Student: The target is a bacterial DUF7768 domain-containing protein: MDWRNSEGYSDPTPYEALKAVKIYRPLVYIASPFAGDMERNIERARGYCRLAVSLGCIPLAPHLHYPQFMDDGDRQQRELGLWFALILLGKCDELWVFGSHISSGMAAEIAKAERRGMPIRYFDSKGEEVGRCTI

The starting nanobody is: QVQLQESGGGLVQAGGSLRLSCAASGYPFSGNIMGWYRQAPGKEREFVAAITANGFTFYADSVKGRFTISRDNAKNTVYLQMNSLKPEDTAVYYCAAFGVTFIFFYEYWGQGTQVTVSS

Tutor: Every structure and outcome here is a computed prediction, with no binding measured.

Student: Numbering sequentially along each chain, the binder first gets serine in place of Phe56 and tyrosine in place of Val100. The old residues touch target Tyr122 and Ala108, respectively. Is that harmful or helpful?

Tutor: Very harmful, the prediction says. No reliable pose emerges. Lost ring packing or crowding near Ala108 could be responsible.

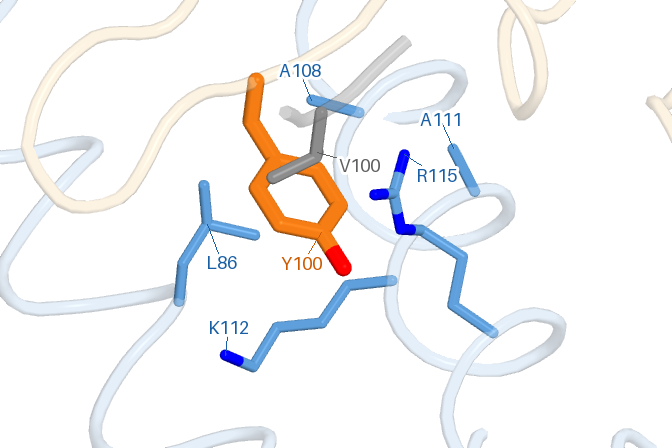
Tyrosine in place of Val100 near target Ala108 and Lys112, with the old side chain gray, the new orange and target residues blue. Each close-up shows one of several predicted models, with close polar atoms joined by dashes; the discussion ignores those that don't recur across predictions.

Student: Estimate the effect of glutamate in place of Phe29, which has no stable contact, and tyrosine in place of Phe56, beside target Tyr122.

Tutor: It likely maintains predicted binding, so the baseline stays. Tyr56 keeps the Tyr122 contact, and Glu29 forms a salt bridge with target Arg115, without evident net benefit.

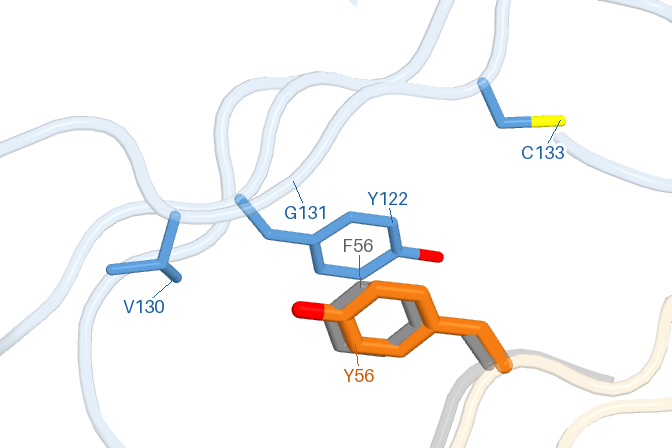
Tyrosine in place of Phe56, with target Tyr122 and Val130.

Student: Binder Thr52 touches target Ile110 and hydrogen-bonds to Glu114, while binder Phe105 rests on target Leu82 and Ala108. Would aspartate in place of each be expected to raise or lower binding?

Tutor: Lower it sharply, most likely. The binder's position becomes uncertain. Asp52 may repel Glu114, and Asp105 would bring charge to a nonpolar patch.

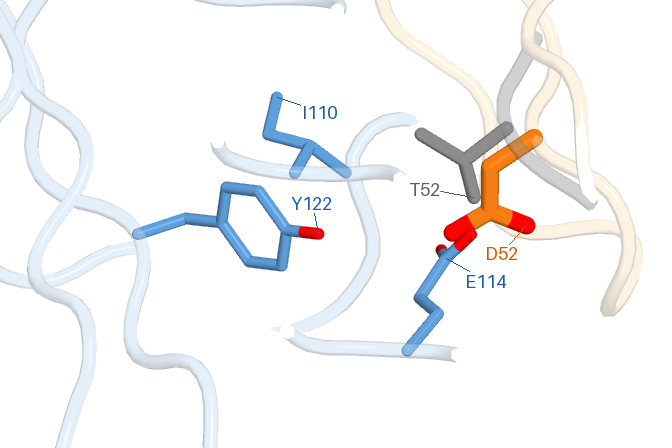
Aspartate in place of Thr52, with target Ile110 and Glu114.

Student: Is complex formation favoured by methionine in place of Thr52, target Glu114's partner, and isoleucine in place of Phe56, against target Tyr122?

Tutor: Strongly disfavoured in the model, with no dependable pose. Methionine lacks threonine's hydroxyl and isoleucine lacks a ring, and either loss could matter.

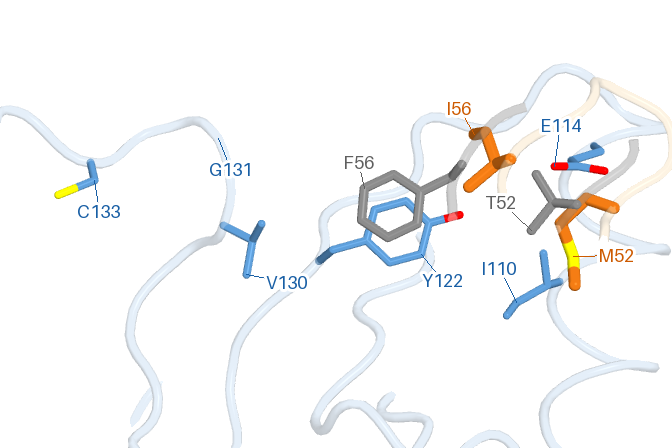
Methionine in place of Thr52 and isoleucine in place of Phe56, with target Glu114 and Tyr122.

Student: Would tyrosine in place of both Phe56, on target Tyr122, and Phe105, on target Leu82 and Ala108, be a step backward?

Tutor: No, the prediction is more like standing still, and neither edit is kept. Both rings retain their partners, suggesting room for the hydroxyls. Binder Asn54 also reaches target Cys133.

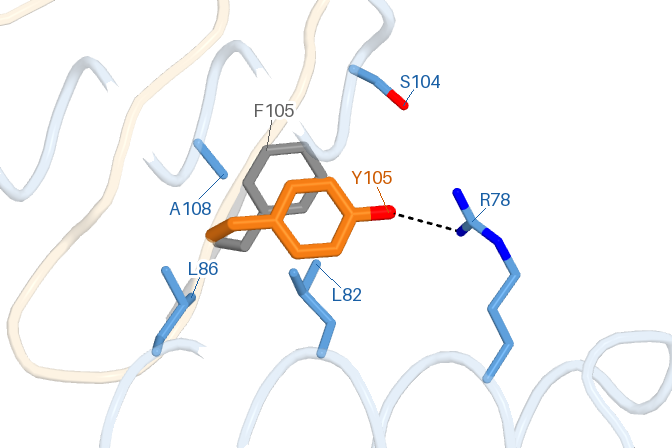
Tyrosine in place of Phe105, with target Leu82 and Ala108.

Student: Binder Phe58 sits among target Val97, Ser100, Ile102, Ile110 and Tyr122. Is leucine in its place harmful or helpful, alongside tryptophan in place of Phe105, on target Leu82 and Ala108?

Tutor: Harmful, as modelled. Trp105 adds target Leu86, but Leu58 holds only Ile102 and Tyr122. Leucine probably underfills that hollow, despite new contacts from binder Phe47 and Phe56.

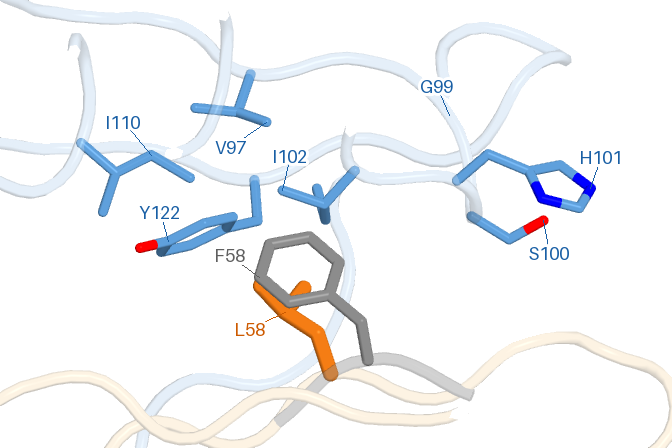
Leucine in place of Phe58, with target Val97, Ile102, Ile110 and Tyr122.

Student: Estimate the effect of arginine in place of Gly99, which grazes target Ala111, and aspartate in place of Glu107, which hydrogen-bonds to target Ser104.

Tutor: It likely impairs predicted binding severely, leaving no convincing complex. Arginine may not fit glycine's space, or the shorter acid may miss Ser104.

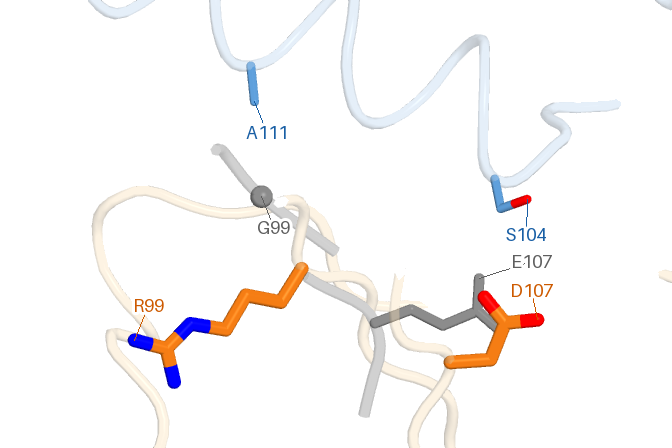
Aspartate in place of Glu107 and arginine in place of Gly99, with target Ser104 and Ala111.

Student: Would valine in place of Phe56, on target Tyr122, and arginine in place of Val100, on target Ala108, be expected to raise or lower binding?

Tutor: Lower it greatly, most likely. The pose is unresolved. As in the first step, ring loss at 56 accompanies added bulk at 100, so their effects cannot be separated.

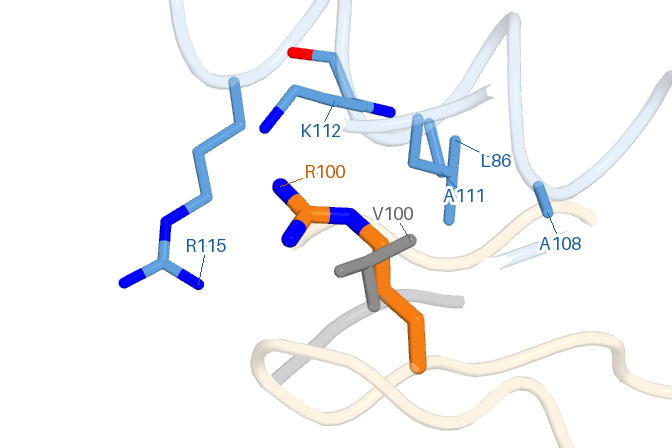
Arginine in place of Val100, with target Ala108, Lys112 and Arg115.

Student: Is the complex favoured by tryptophan in place of Phe29, which lacks a lasting partner, and valine in place of Ala50, against target Ile102?

Tutor: Heavily disfavoured, by prediction, with no trustworthy placement. Position 29 accepts glutamate, so crowding at 50 is plausible, though tryptophan could also interfere.

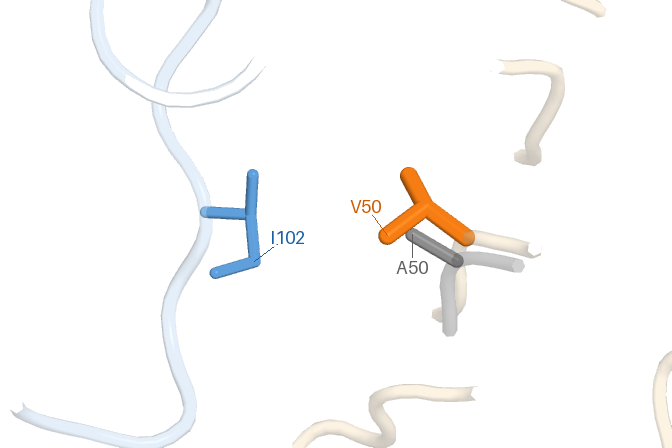
Valine in place of Ala50, with target Ile102.

Student: Would alanine in place of Phe58, in the hollow by target Ile102, and arginine in place of Glu107, bonded to target Ser104, be a step backward?

Tutor: Yes, predicted binding worsens greatly, and no clear pose remains. Alanine would leave the hollow largely empty, and the charge reversal may add to the cost.

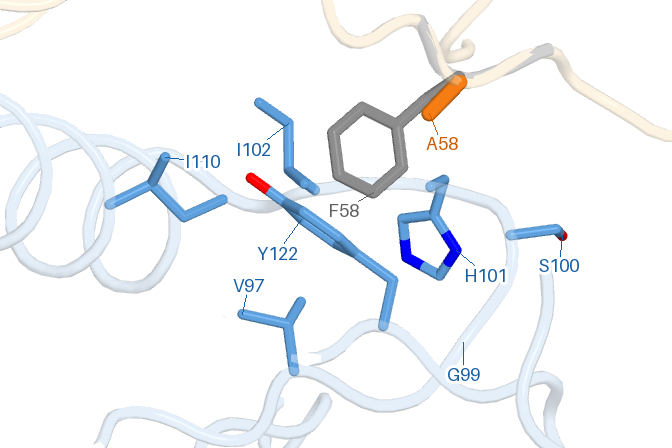
Alanine in place of Phe58, overlaid on the earlier design's pose, with target Val97, Ile102 and Tyr122.

Student: Binder Ile33 meets target Ala107, Ile110 and Ala111. Is methionine in its place harmful or helpful, with tryptophan in place of Phe56, on target Tyr122?

Tutor: Very harmful in the model, which cannot place the binder reliably. Perhaps the longer chain or the larger ring disrupts a close fit.

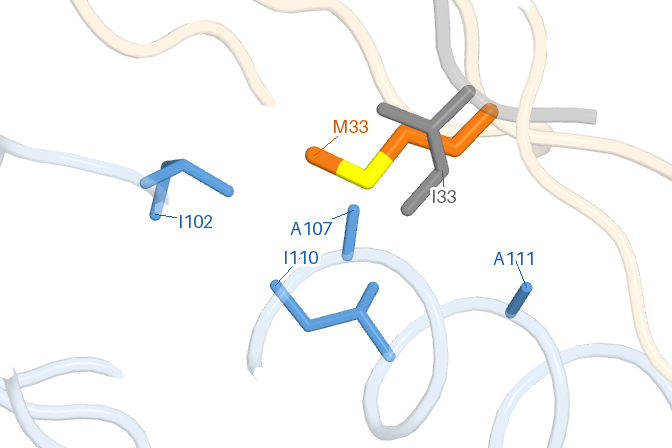
Methionine in place of Ile33, with target Ala107, Ile110 and Ala111.

Student: Estimate the effect of tryptophan in place of Phe98, on target Ser104 and Ala107, and aspartate in place of Ile103, which has no regular contact.

Tutor: It likely improves predicted binding, and both edits enter the baseline. Trp98 keeps the same partners, while Asp103 forms a salt bridge with target Lys112. The broader ring, the charge pair or both may help.

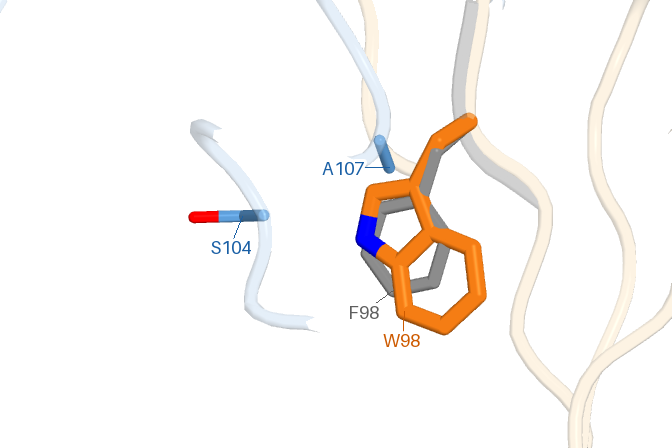
Tryptophan in place of Phe98, with target Ser104 and Ala107.

Student: Binder Asn54 touches target Glu114 and bonds to it through its own backbone. Would arginine in its place be expected to raise or lower binding, with tyrosine in place of Trp98, on target Ser104 and Ala107?

Tutor: Lower it, most likely, so neither stays. Arg54 adds hydrogen bonds to the target backbone at Ala113, Glu114 and Met118, but binder Thr52 loses its packing against Glu114. Tyr98 keeps its partners, though it may cover them less well.

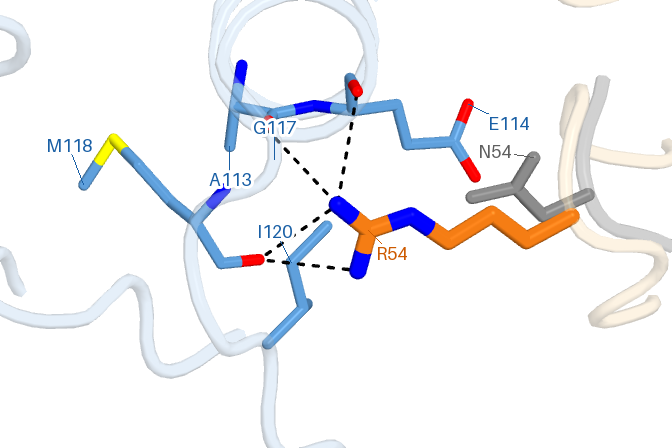
Arginine in place of Asn54, with target Ala113, Glu114 and Met118.

Student: Is the complex favoured by arginine in place of Asn54, at target Glu114, with valine in place of Ile33, now touching target Ile102, Ala107, Ile110 and Ala111?

Tutor: Favoured, as computed, and both are carried forward. Val33 releases only Ile102, Arg54 adds a hydrogen bond to Glu114's backbone, and binder Val100 reaches target Leu86. Thr52 again loses its Glu114 packing. Since arginine appears in both a loss and a gain, the accompanying edit seems to matter, and compact valine may suit this helix face.

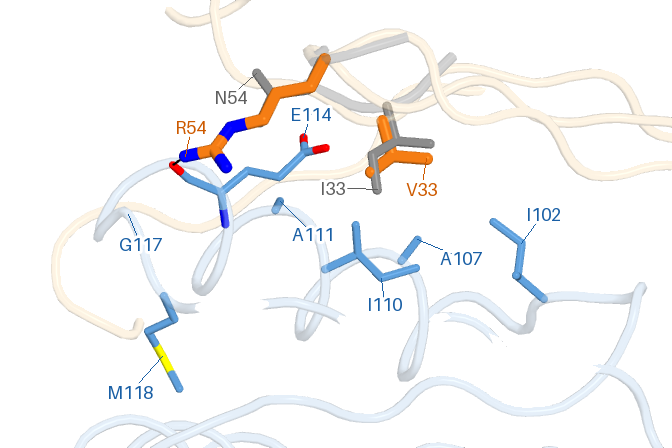
Valine in place of Ile33 and arginine in place of Asn54, with target Ala107, Ile110 and Glu114.

Student: Binder Gly31 brushes target Ala111 and Arg115, and binder Phe105 now meets target Leu82, Ser104 and Ala108. Would leucine in place of each be a step backward?

Tutor: No, predicted binding about stands still, and the baseline stays. Leu31 finds no stable partner and Leu105 keeps only Ala108. Gains and losses elsewhere may cancel.

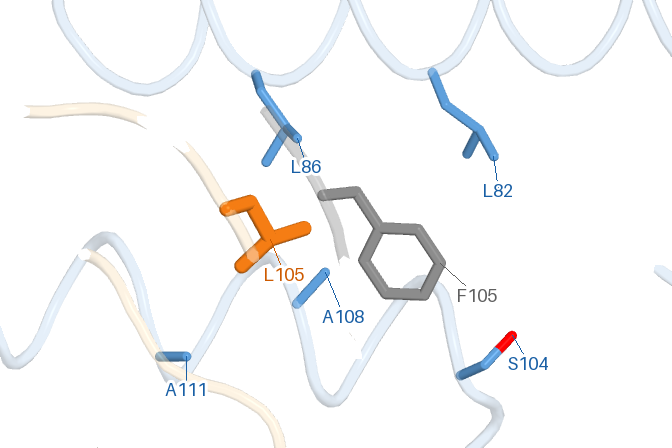
Leucine in place of Phe105, with target Leu82, Ser104 and Ala108.

Student: Is glutamine in place of Thr101, which skims target Arg115, harmful or helpful with tyrosine in place of Glu107, now only grazing target Ser104?

Tutor: Harmful, the model suggests. Gln101 has no lasting contact and Tyr107 just reaches target Arg75. Other binder residues gain interactions, so the contacts do not explain the decline well.

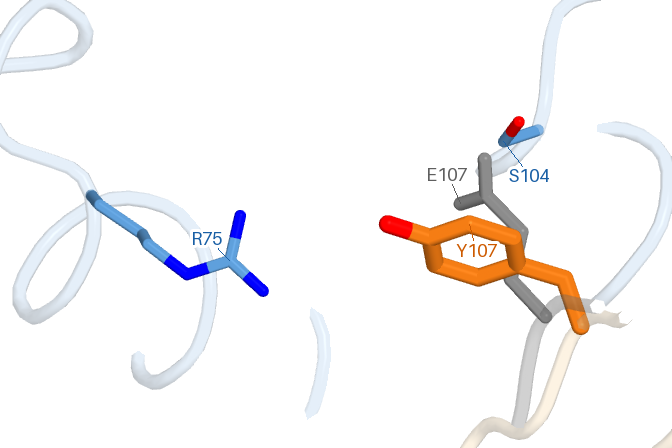
Tyrosine in place of Glu107, with target Arg75 and Ser104.

Student: Estimate the effect of histidine in place of Arg54, bonded to target Glu114, and leucine in place of Phe58, in the hollow around target Ile102.

Tutor: It likely impairs predicted binding. His54 hydrogen-bonds to target Glu114 and Tyr122, but Leu58 again loses target Val97, Ser100 and Ile110. The repetition points toward the missing ring, although neither step isolates it.

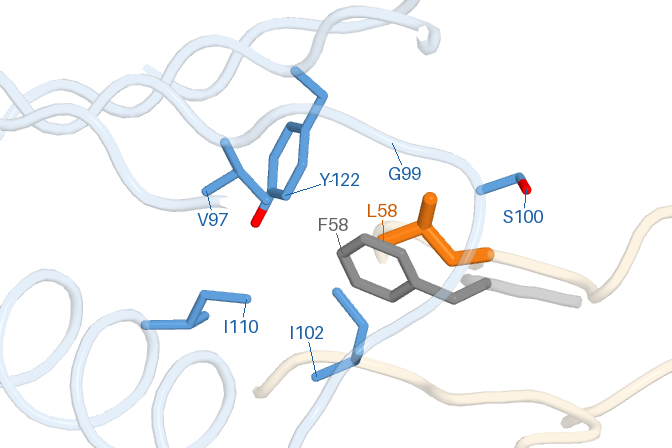
Leucine in place of Phe58, with target Val97, Ser100 and Ile110.

Student: Would leucine in place of both Phe105, on target Leu82, Ser104 and Ala108, and Tyr106, without a steady partner, be expected to raise or lower binding?

Tutor: Raise it, most likely, and both edits are kept. Leu105 holds Leu82 and Ala108, while Leu106 has no stable contact. Binder Asp103 gains target Leu86 and Ile87, and binder Phe104 gains target Trp83. The CDR3 loop may settle better, but Leu105 also appears in a neutral pair, so it cannot take sole credit.

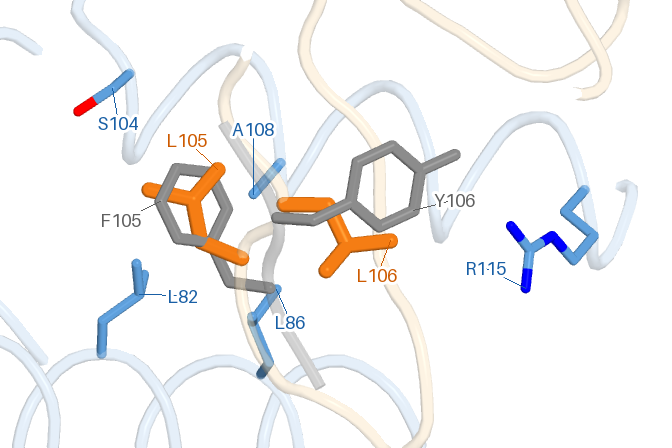
Leucine in place of Phe105 and Tyr106, with target Leu82, Leu86 and Ala108.

Student: Which design is best overall?

Tutor: This baseline, with a confidently modelled interface and far better predicted binding than the start. It carries Val33, Arg54, Trp98, Asp103, Leu105 and Leu106: QVQLQESGGGLVQAGGSLRLSCAASGYPFSGNVMGWYRQAPGKEREFVAAITARGFTFYADSVKGRFTISRDNAKNTVYLQMNSLKPEDTAVYYCAAWGVTFDFLLEYWGQGTQVTVSS

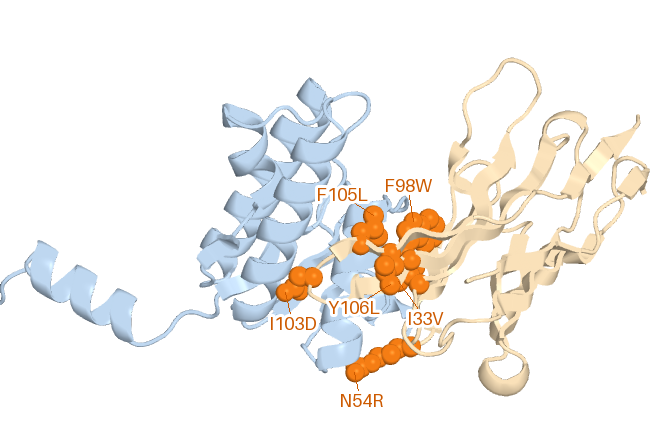
The whole final complex, with the target pale blue, the binder pale orange and changed side chains as orange spheres.

Student: What does this target want from a binder?

Tutor: In CDR2, the predictions favour phenylalanine at 58 to fill the hollow around target Ile102 and Ile110, and phenylalanine or tyrosine at 56 against target Tyr122. They favour a small Ala50, with Thr52 and the backbone at 53 and 54 hydrogen-bonding to target Glu114, whose own backbone Arg54 can reach. Framework Tyr37 and Phe47 hold the target loop at His101 and Ile102.

Along the target's helices, they favour compact nonpolar side chains at binder positions 33 and 100, tryptophan at 98, an acid at 103 facing target Lys112, and leucines together at 105 and 106.

Because the edits come in pairs, individual blame is tentative. Still, the predictions argue against shrinking 58, using non-aromatic residues or tryptophan at 56, replacing Thr52 or Glu107, lengthening 33, enlarging 50, 99 or 100, and putting an acid at 105.